Client: The site on my target, a dodecin family protein from Actinomycetota, features a tryptophan on a strand, and I have an antibody Fv to set against it.

The target reads: MRYAEIRLVSGDVHAVEGTLEEVEKGLSDAARSGQARLAWFKEHDTGDQIGINPAHVAVLRASETSD

The starting Fv reads: VH: EVQLVESGGGLVQPGGSLRLSCAASGFTFRSYEIHWVRQAPGKGLEWVASIYPDTGRKYYADSVKGRFTISADTSKNTAYLQMNSLRAEDTAVYYCARLVSVRPGFTIDGLDYWGQGTLVTVSS VL: DIQMTQSPSSLSASVGDRVTITCRASQSIDLFLAWYQQKPGKAPKLLIYSADKLYSGVPSRFSGSRSGTDFTLTISSLQPEDFATYYCQQGLKNPWTFGQGTKVEIK

Predicted structure:
Amino acid sequence: MRYAEIRLVSGDVHAVEGTLEEVEKGLSDAARSGQARLAWFKEHDTGDQIGINPAHVAVLRASETSD
Amino acid sequence: EVQLVESGGGLVQPGGSLRLSCAASGFTFRSYEIHWVRQAPGKGLEWVASIYPDTGRKYYADSVKGRFTISADTSKNTAYLQMNSLRAEDTAVYYCARLVSVRPGFTIDGLDYWGQGTLVTVSS
Amino acid sequence: DIQMTQSPSSLSASVGDRVTITCRASQSIDLFLAWYQQKPGKAPKLLIYSADKLYSGVPSRFSGSRSGTDFTLTISSLQPEDFATYYCQQGLKNPWTFGQGTKVEIK
């Protein structure tokens, strides 16, 4: 398993590096740390850091693709 | 103790190839990103490529895409940089370095251990 | 690519001086900025990561700060071992990019 997909309430989908468990933990930790805290992940395709607002997450799913 | 040791540098003609090695010890190699950073003589630092050995995920600077290939062998705790189609502009000391930590949900952006570097000279 | 502009390119200072080096990013890099020290013939050493976090084992006279896209490395009381070249580096977006360096010399 190479990455997780985060679907936002807007409909946007982001592929981030990490297992489902690791990404869920990151989102939970950011949510608990207070307002405006973002969870930061490495974007799968670019390697760039991307900040996700936990309050905007609608769906989290694991993805398996050859790479 | 954390160590990174580069090897494989030398003198090569333009268009030639070299393979650099980065032997790692003192840490769980597969769990840390390994980065290559180069420094031309008398110049600043330039990021070249990175690999996360656990997944094999790789990234390259535009200046080296298609010519350089980063890889890792977790059984040998060693990262490699295969450099093909070398140009004079590739002349530099090449360092390998380790990212402090990479975990989803928080950010890390520092390279905390570096090797001593290996010199690559590309000259006619 | 994100350009990192350091100033000054060089400075002369005495032991005990307060030294300030600045680095400006060409676009927002949030907190993803590291500072390194490099001595001639040696690899860089990490001082500060995430703009203001002191790396383990680095003396507390080193500190980092951020104001928007302007970042500052401060040495509160310069020591003989601090004469070196200093680099900033953004780690938000590939390719990672470095400033051109600041050489701190003995006066």
């Amino acid at each position: 398993m190479r990455y997780a997909e985060i679907r936002l309430v807007s409909g946007d989908v982001h592929a981030v590096e990490g297992t489902l468990e690791e990404v869920e933990k990151g989102l939970s930790d950011a949510a608990r740390s207070g307002q405006a805290r973002l969870a930061w992940f490495k974007e799968h395709d670019t390697g760039d850091q991307i900040g996700i607002n936990p309050a905007h997450v609608a769906v989290l799913r694991a993805s398996e693709t050859s790479d | 103790e954390v160590q990174l040791v580069e090897s494989g540098g030398g003198l090569v003609q333009p268009g030639g190839s070299l393979r650099l090695s980065c032997a790692a010890s003192g840490f769980t190699f597969r769990s840390y990103e390994i980065h290559w950073v180069r420094q031309a003589p008398g110049k600043g630092l330039e990021w070249v490529a990175s690999i996360y050995p656990d997944t094999g995920r790789k990234y390259y600077a535009d200046s080296v895409k298609g010519r350089f290939t980063i890889s890792a062998d977790t059984s040998k705790n060693t990262a490699y940089l295969q450099m093909n189609s070398l140009r004079a502009e590739d002349t530099a000391v090449y360092y390998c370095a380790r990212l402090v930590s990479v975990r989803p949900g928080f950010t890390i952006d520092g390279l905390d251990y570096w090797g001593q570097g290996t010199l690559v000279t590309v000259s006619s | 690519d994100i350009q990192m502009t350091q100033s000054p390119s060089s400075l002369s200072a005495s032991v005990g001086d307060r030294v300030t080096i600045t680095c400006r990013a060409s676009q927002s890099i949030d907190l993803f900025l590291a500072w390194y020290q490099q001595k001639p013939g040696k690899a860089p050493k990490l001082l500060i990561y995430s703009a203001d976090k002191l790396y383990s084992g680095v003396p507390s006279r080193f500190s980092g700060s951020r104001s928007g896209t302007d970042f500052t490395l401060t040495i509160s009381s310069l020591q003989p071992e601090d004469f070196a070249t200093y680099y900033c580096q953004q780690g938000l977006k590939n390719p990672w990019t470095f400033g051109q360096g600041t050489k701190v010399e003995i006066k």

Consultant: That tryptophan is W40. Numbering runs sequentially along each chain; I mark antibody residues HC or LC, and unmarked ones are the target's. Initially, HC CDR3 pairs its backbone with W40, HC CDR2 meets E17 and the H44 loop, and LC CDR3 follows T46 to Q49. Every structure and outcome here is computed, and none is confirmed by experiment.

Client: What about HC F106→Y, HC T107→P and LC D52→S?

Consultant: HC F106 makes a backbone hydrogen bond with W40, HC T107 rests against Q49, and LC D52 has no stable contact. The variant is a predicted loss. It has no reliable placement, so contacts cannot explain why.

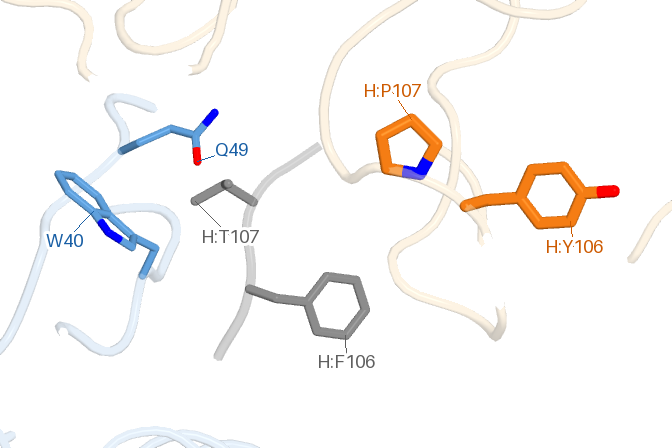
HC F106→Y and HC T107→P overlaid on the earlier pose near W40 and Q49, with old side chains gray, new ones orange and target residues blue. Only one of the repeated predictions is pictured each time, with dashes for its possible hydrogen bonds; the text follows the consensus of the predictions, so the two can differ.

Client: And HC V102→Y with HC I108→T?

Consultant: In CDR3, HC V102 has no lasting contact and HC I108 grazes Q49. This brings a large predicted gain and becomes the incumbent. HC Y102 lies against E17, F41 and K42, hydrogen-bonding to the backbones of E17 and K42. HC T108 meets K42 and bonds to Q49 through its backbone. Tyrosine probably reaches a patch that valine cannot, though either replacement may contribute.

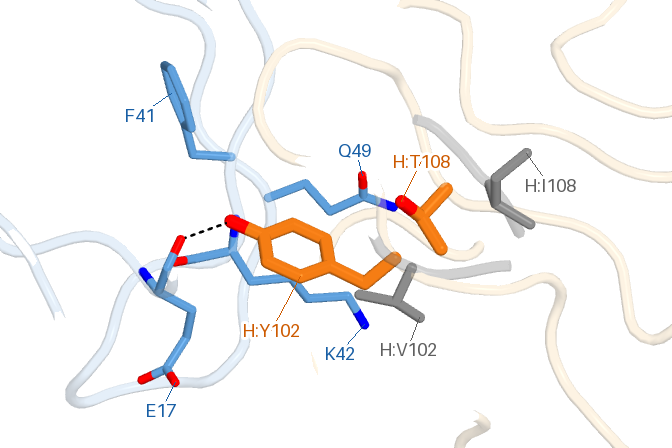
HC V102→Y and HC I108→T beside E17, F41, K42 and Q49.

Client: Suppose HC F106→Y and HC T107→P now come with LC D30→Y?

Consultant: All three old residues touch W40, HC F106 through its backbone. The result is a predicted gain, and all three join the incumbent. HC Y106 keeps the backbone bond and adds a hydrogen bond to D29, while HC P107 and LC Y30 sit against W40, plausibly good ring partners for an indole. The same HC pair lost earlier, so the background or the accompanying replacement evidently matters.

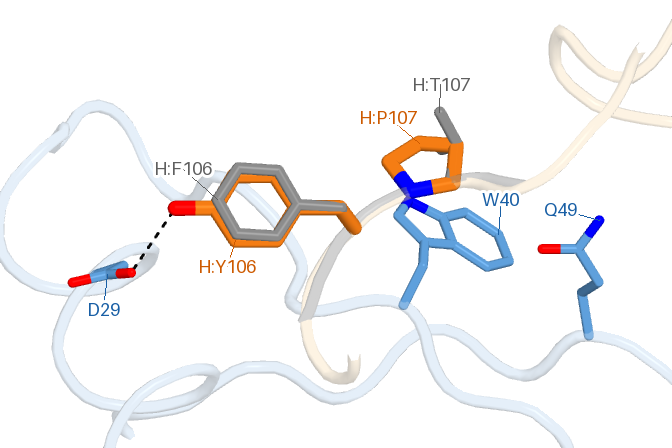
HC F106→Y and HC T107→P with D29, W40 and Q49.

Client: How do HC Y59→E and HC L99→K fare?

Consultant: HC Y59, in CDR2, covers T46 and G47 and bonds to the G47 backbone; HC L99 skims K42. They give a large predicted loss, with no dependable pose. Losing the ring could be responsible, as could putting lysine near K42.

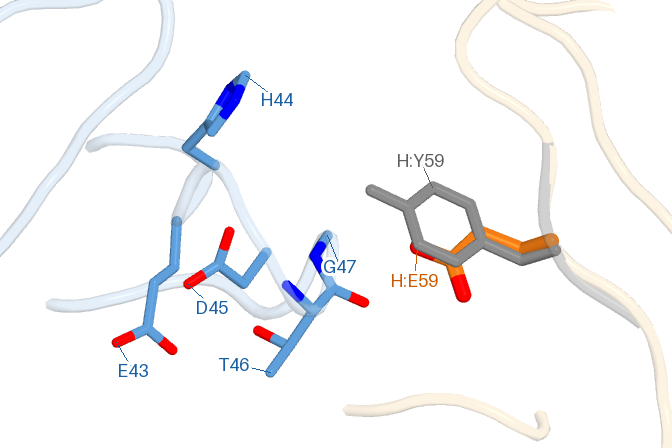
HC Y59→E overlaid on the earlier pose beside E43 through G47.

Client: What of HC Y102→H with LC G91→R?

Consultant: HC Y102 spans E17, F41 and K42, and the LC G91 backbone bonds to Q49. A predicted loss follows. Both new residues make only faint contact, and the HC T108 bond to Q49 disappears, although HC D109 gains one. Histidine is probably too short to replace tyrosine, and arginine may disturb the arrangement around Q49.

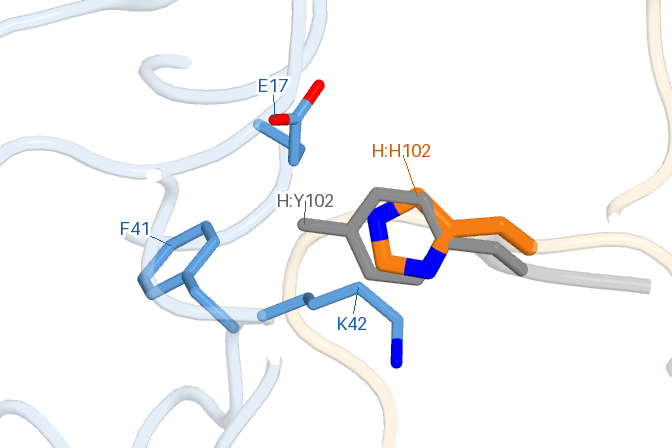
HC Y102→H near E17, F41 and K42.

Client: Take HC G105→E, HC P107→F and LC Y30→R.

Consultant: HC G105 pairs backbones with W40, and the other two lean on that tryptophan. The predicted loss is large, and no trustworthy pose emerges. Altering three of its neighbours together may spoil the fit around W40.

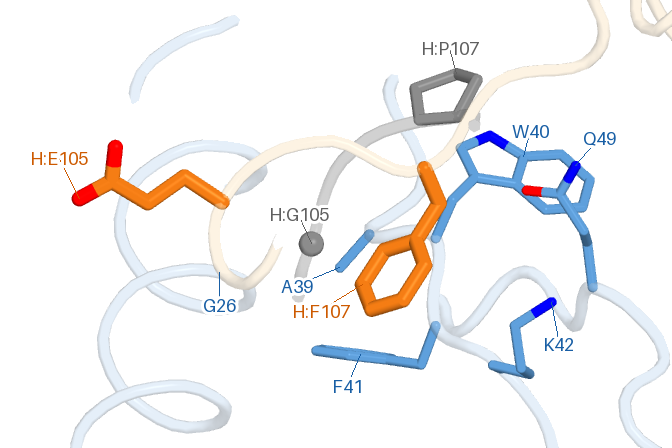
HC G105→E and HC P107→F near G26, A39 through K42, and Q49.

Client: And HC R57→I, HC G105→D and LC L92→D?

Consultant: HC R57 brushes E17 and H44, HC G105 bonds to W40, and LC L92 lies against Q49, pairing backbones with it. This is a large predicted loss, again without a credible pose. Added negative charge may suit this acidic site poorly, but that is inference.

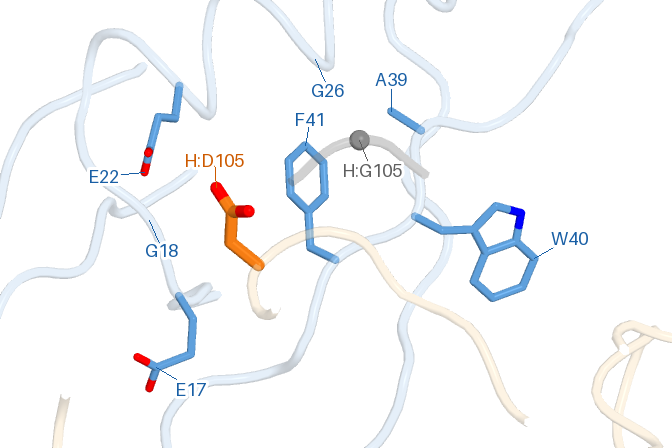
HC G105→D overlaid on the earlier pose near E22, G26, W40 and F41.

Client: What happens with HC L99→E, HC Y102→W and HC Y106→F?

Consultant: HC L99 hardly reaches K42, HC Y102 bonds to the E17 and K42 backbones, and HC Y106 bonds to D29 and W40. The variant suffers a large predicted loss. HC E99 forms a salt bridge with K42, but HC W102 retains only contact with K42, and HC F106 only contact with D29. The missing tyrosine hydroxyls likely outweigh the new charge pair.

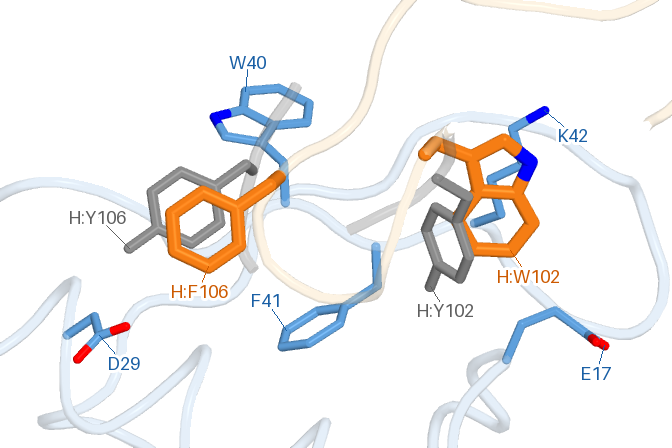
HC Y102→W and HC Y106→F with E17, D29, W40, F41 and K42.

Client: How about HC I34→M, LC F32→M and LC K53→T?

Consultant: Only LC F32, in CDR1, has steady contacts, with W40 and Q49. Together they yield a predicted gain and enter the incumbent. LC M32 keeps both partners, LC L31 now reaches W40, and the other two stay off the target. Flexible methionine may let the loop settle closer, though its effect is not isolated.

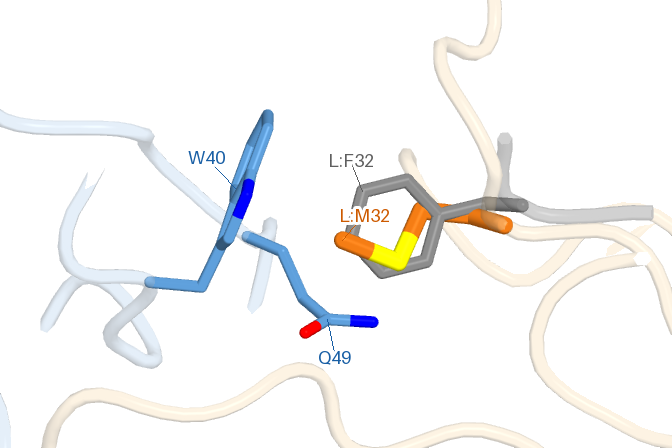
LC F32→M beside W40 and Q49.

Client: Consider HC R57→L, HC Y59→N and HC G105→K.

Consultant: HC R57 rests on H44, HC Y59 bonds to the H44 backbone and covers T46 and G47, and HC G105 pairs with W40. Here comes a large predicted loss, with the placement uncertain. Disturbing both the H44 loop contacts and the W40 pairing may be too much.

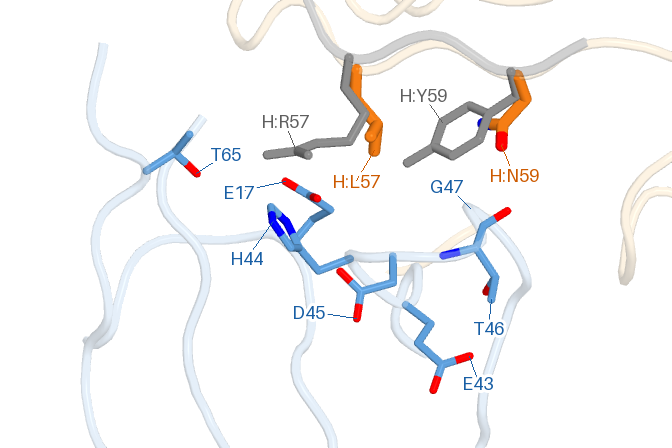
HC R57→L and HC Y59→N overlaid on the earlier pose near E17 and E43 through G47.

Client: And HC Y59→L, HC G105→D and LC L31→Y?

Consultant: The originals touch the H44 loop, the W40 backbone and W40 itself, respectively. They make way for a large predicted loss. LC Y31 still meets W40, but HC L59 keeps only T46. HC D105 loses the backbone bond and sits against E22, attracted to K25 but close to the like charge of D29. HC Y102 also leaves E17. A side chain at HC 105 seems to meet the helix and displace the loop.

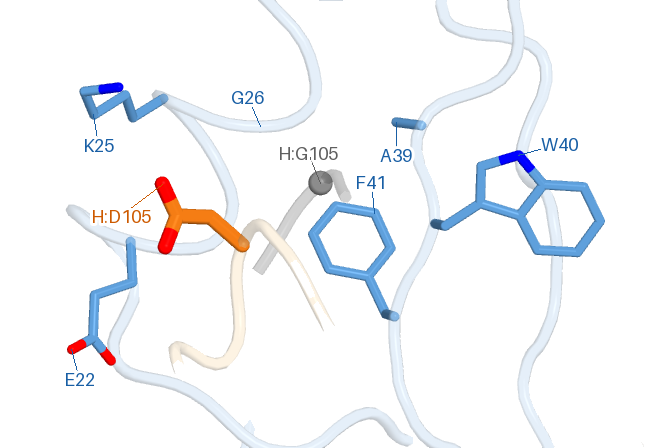
HC G105→D near E22, K25, G26 and A39 through F41.

Client: What about HC D54→G, HC D109→S and LC G91→Y?

Consultant: HC D54 has no regular partner, HC D109 grazes Q49, and the LC G91 backbone bonds to Q49. The outcome is a predicted loss. LC Y91 preserves that bond, HC G54 skims M1, HC S109 has no steady contact, and LC L31 leaves W40. With contacts also gained elsewhere, the cause is unclear.

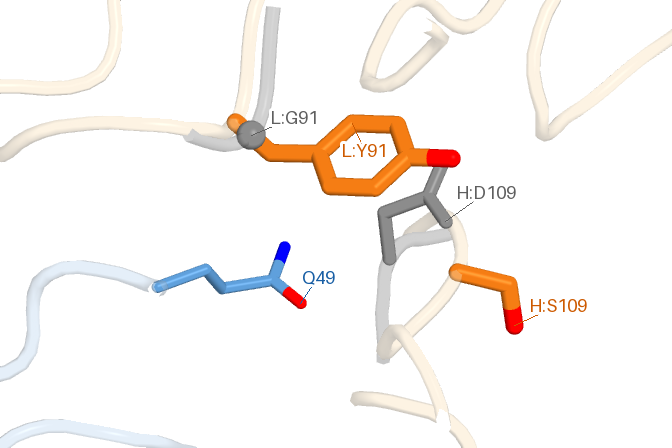
LC G91→Y and HC D109→S around Q49.

Client: Then HC P107→W, LC K93→S and LC N94→D?

Consultant: HC P107 touches W40, LC K93 lies along D48, and LC N94 hydrogen-bonds to T46 and D48. A large predicted loss results. HC W107 still meets W40, but LC S93 scarcely reaches D48, and LC D94 loses both bonds while facing that acid. Removing a positive charge and adding a negative one beside D48 is a likely cause.

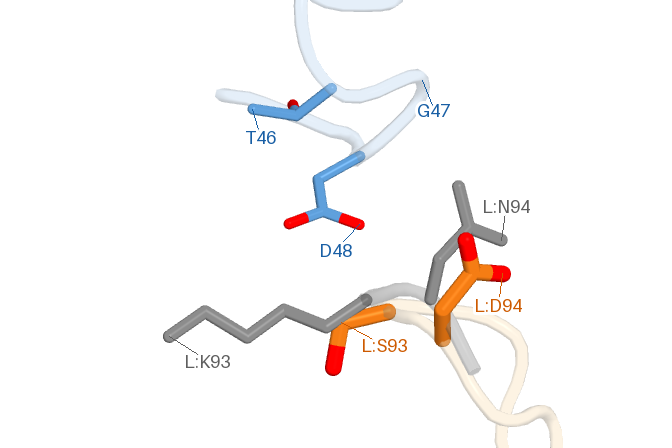
LC K93→S and LC N94→D beside T46, G47 and D48.

Client: What do HC Y52→R, HC Y102→V and LC Y30→D do?

Consultant: HC Y52 has no consistent contact, HC Y102 covers E17, F41 and K42, and LC Y30 touches W40. They amount to a predicted loss. HC R52 forms a salt bridge with E17 and LC D30 stays on W40, but HC V102 loses its partners, and the HC Y106 bond to D29 goes. The tyrosine at HC 102 apparently helps seat the whole loop.

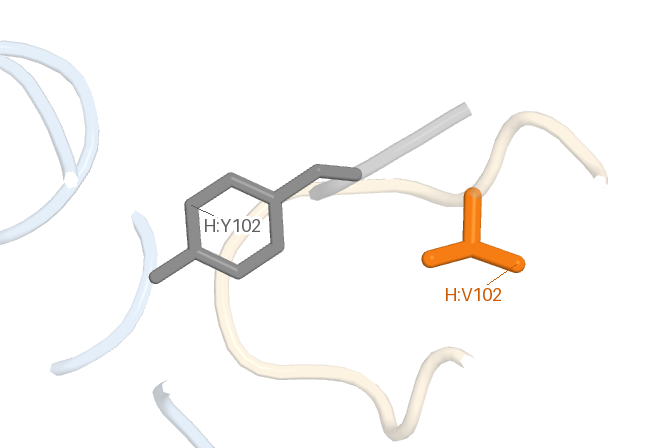
HC Y102→V with the earlier binder overlaid on the new pose, and no target residue close enough to draw.

Client: And HC E33→Y, HC Y52→R and HC L99→F?

Consultant: HC E33, in CDR1, forms a salt bridge with K42, HC Y52 is unengaged, and HC L99 brushes K42. The prediction is essentially unchanged, so the incumbent stays. HC Y33 bonds to E17 and lies against K42, perhaps making up for the bridge. HC R52 approaches the like-charged R2, and HC F99 finds no steady partner.

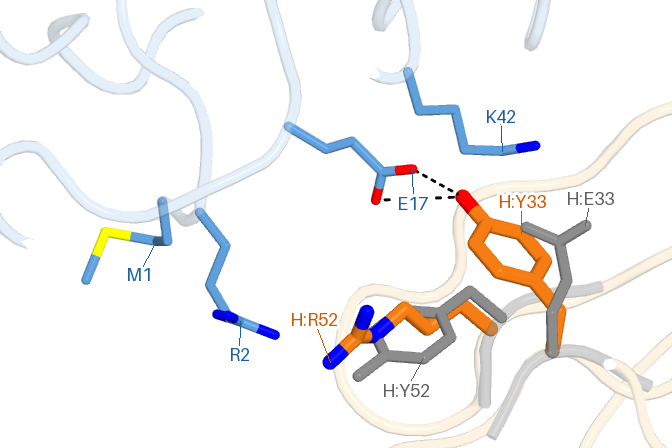
HC E33→Y and HC Y52→R with M1, R2, E17 and K42.

Client: Suppose HC Y59→S, HC G105→W and LC K93→H?

Consultant: HC Y59 covers the H44 loop, HC G105 pairs with W40, and LC K93 contacts D48. It is a large predicted loss. HC S59 makes just a bond to the T46 backbone, and LC H93 bonds to D48. HC W105 keeps the W40 pairing but presses on E22 and G26, while HC Y102 loses F41 and its E17 bond. Bulk against the helix may shift CDR3, and serine cannot cover what tyrosine does.

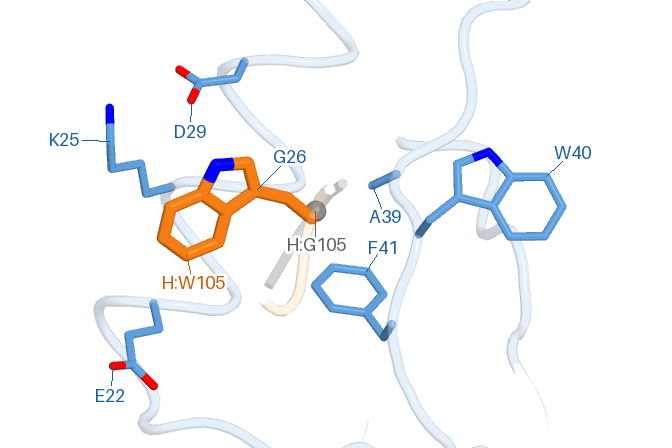
HC G105→W near E22, K25, G26, D29 and W40.

Client: How about HC Y52→K and HC D54→E?

Consultant: Neither CDR2 residue has a steady contact. The variant comes out about level in the prediction and is not kept. HC K52 gains a salt bridge with E17, while HC E54 stays free. Such a bridge may be worth little when water competes for both charges.

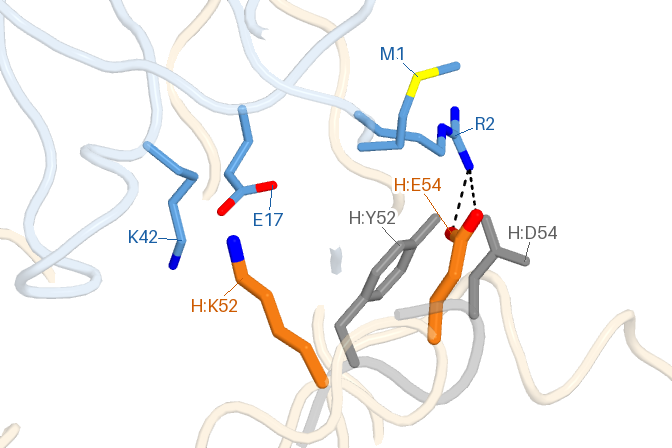
HC Y52→K and HC D54→E near M1, R2, E17 and K42.

Client: And HC P104→K, HC D109→H and LC L92→K?

Consultant: HC P104 nestles against E22 and F41, HC D109 skims Q49, and LC L92 touches W40 and Q49. The predicted loss is large. HC H109 still grazes Q49, and LC K92 keeps W40 and its backbone bond to Q49. HC K104 forms a salt bridge with E22 and reaches E17 and G18, while HC Y102 loses E17. Lysine may crowd out that tyrosine, or the loop may need proline's rigidity.

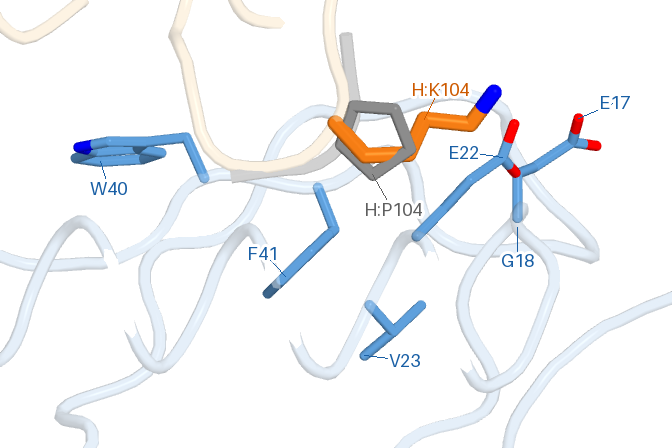
HC P104→K among E17, G18, E22, V23, W40 and F41.

Client: Which design is best overall?

Consultant: The incumbent, a large predicted gain over the start with a confidently modelled interface. It carries HC I34→M, HC V102→Y, HC F106→Y, HC T107→P, HC I108→T, LC D30→Y, LC F32→M and LC K53→T.

Its sequence is: VH: EVQLVESGGGLVQPGGSLRLSCAASGFTFRSYEMHWVRQAPGKGLEWVASIYPDTGRKYYADSVKGRFTISADTSKNTAYLQMNSLRAEDTAVYYCARLVSYRPGYPTDGLDYWGQGTLVTVSS VL: DIQMTQSPSSLSASVGDRVTITCRASQSIYLMLAWYQQKPGKAPKLLIYSADTLYSGVPSRFSGSRSGTDFTLTISSLQPEDFATYYCQQGLKNPWTFGQGTKVEIK

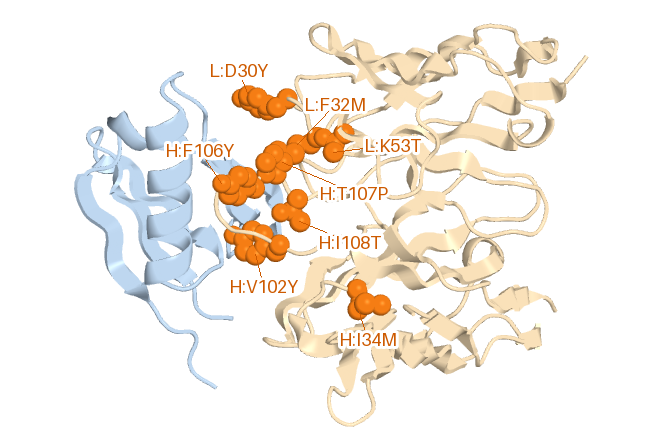
The final complex, with the target pale blue, the binder pale orange and side chains that differ from the start as orange spheres.

Client: So what does this target want?

Consultant: The predictions favor backbone pairing with W40 through HC G105 and HC Y106, with HC P107 and LC Y30, LC L31, LC M32 and LC L92 around the tryptophan. They favor tyrosines that combine surface contact with hydrogen bonding: HC Y102 at E17, F41 and K42, HC Y106 at D29, and HC Y59 on the H44 loop. HC P104 suits F41, while LC G91 through LC N94 hold the stretch from T46 to Q49, largely by backbone bonds.

Since replacements come in groups, individual blame is inferred. Still, every variant replacing HC G105, HC Y59 or HC Y102 is a predicted loss. The predictions argue against a side chain at HC 105, an acid facing D48, and giving up close packing and hydrogen bonds for a new salt bridge.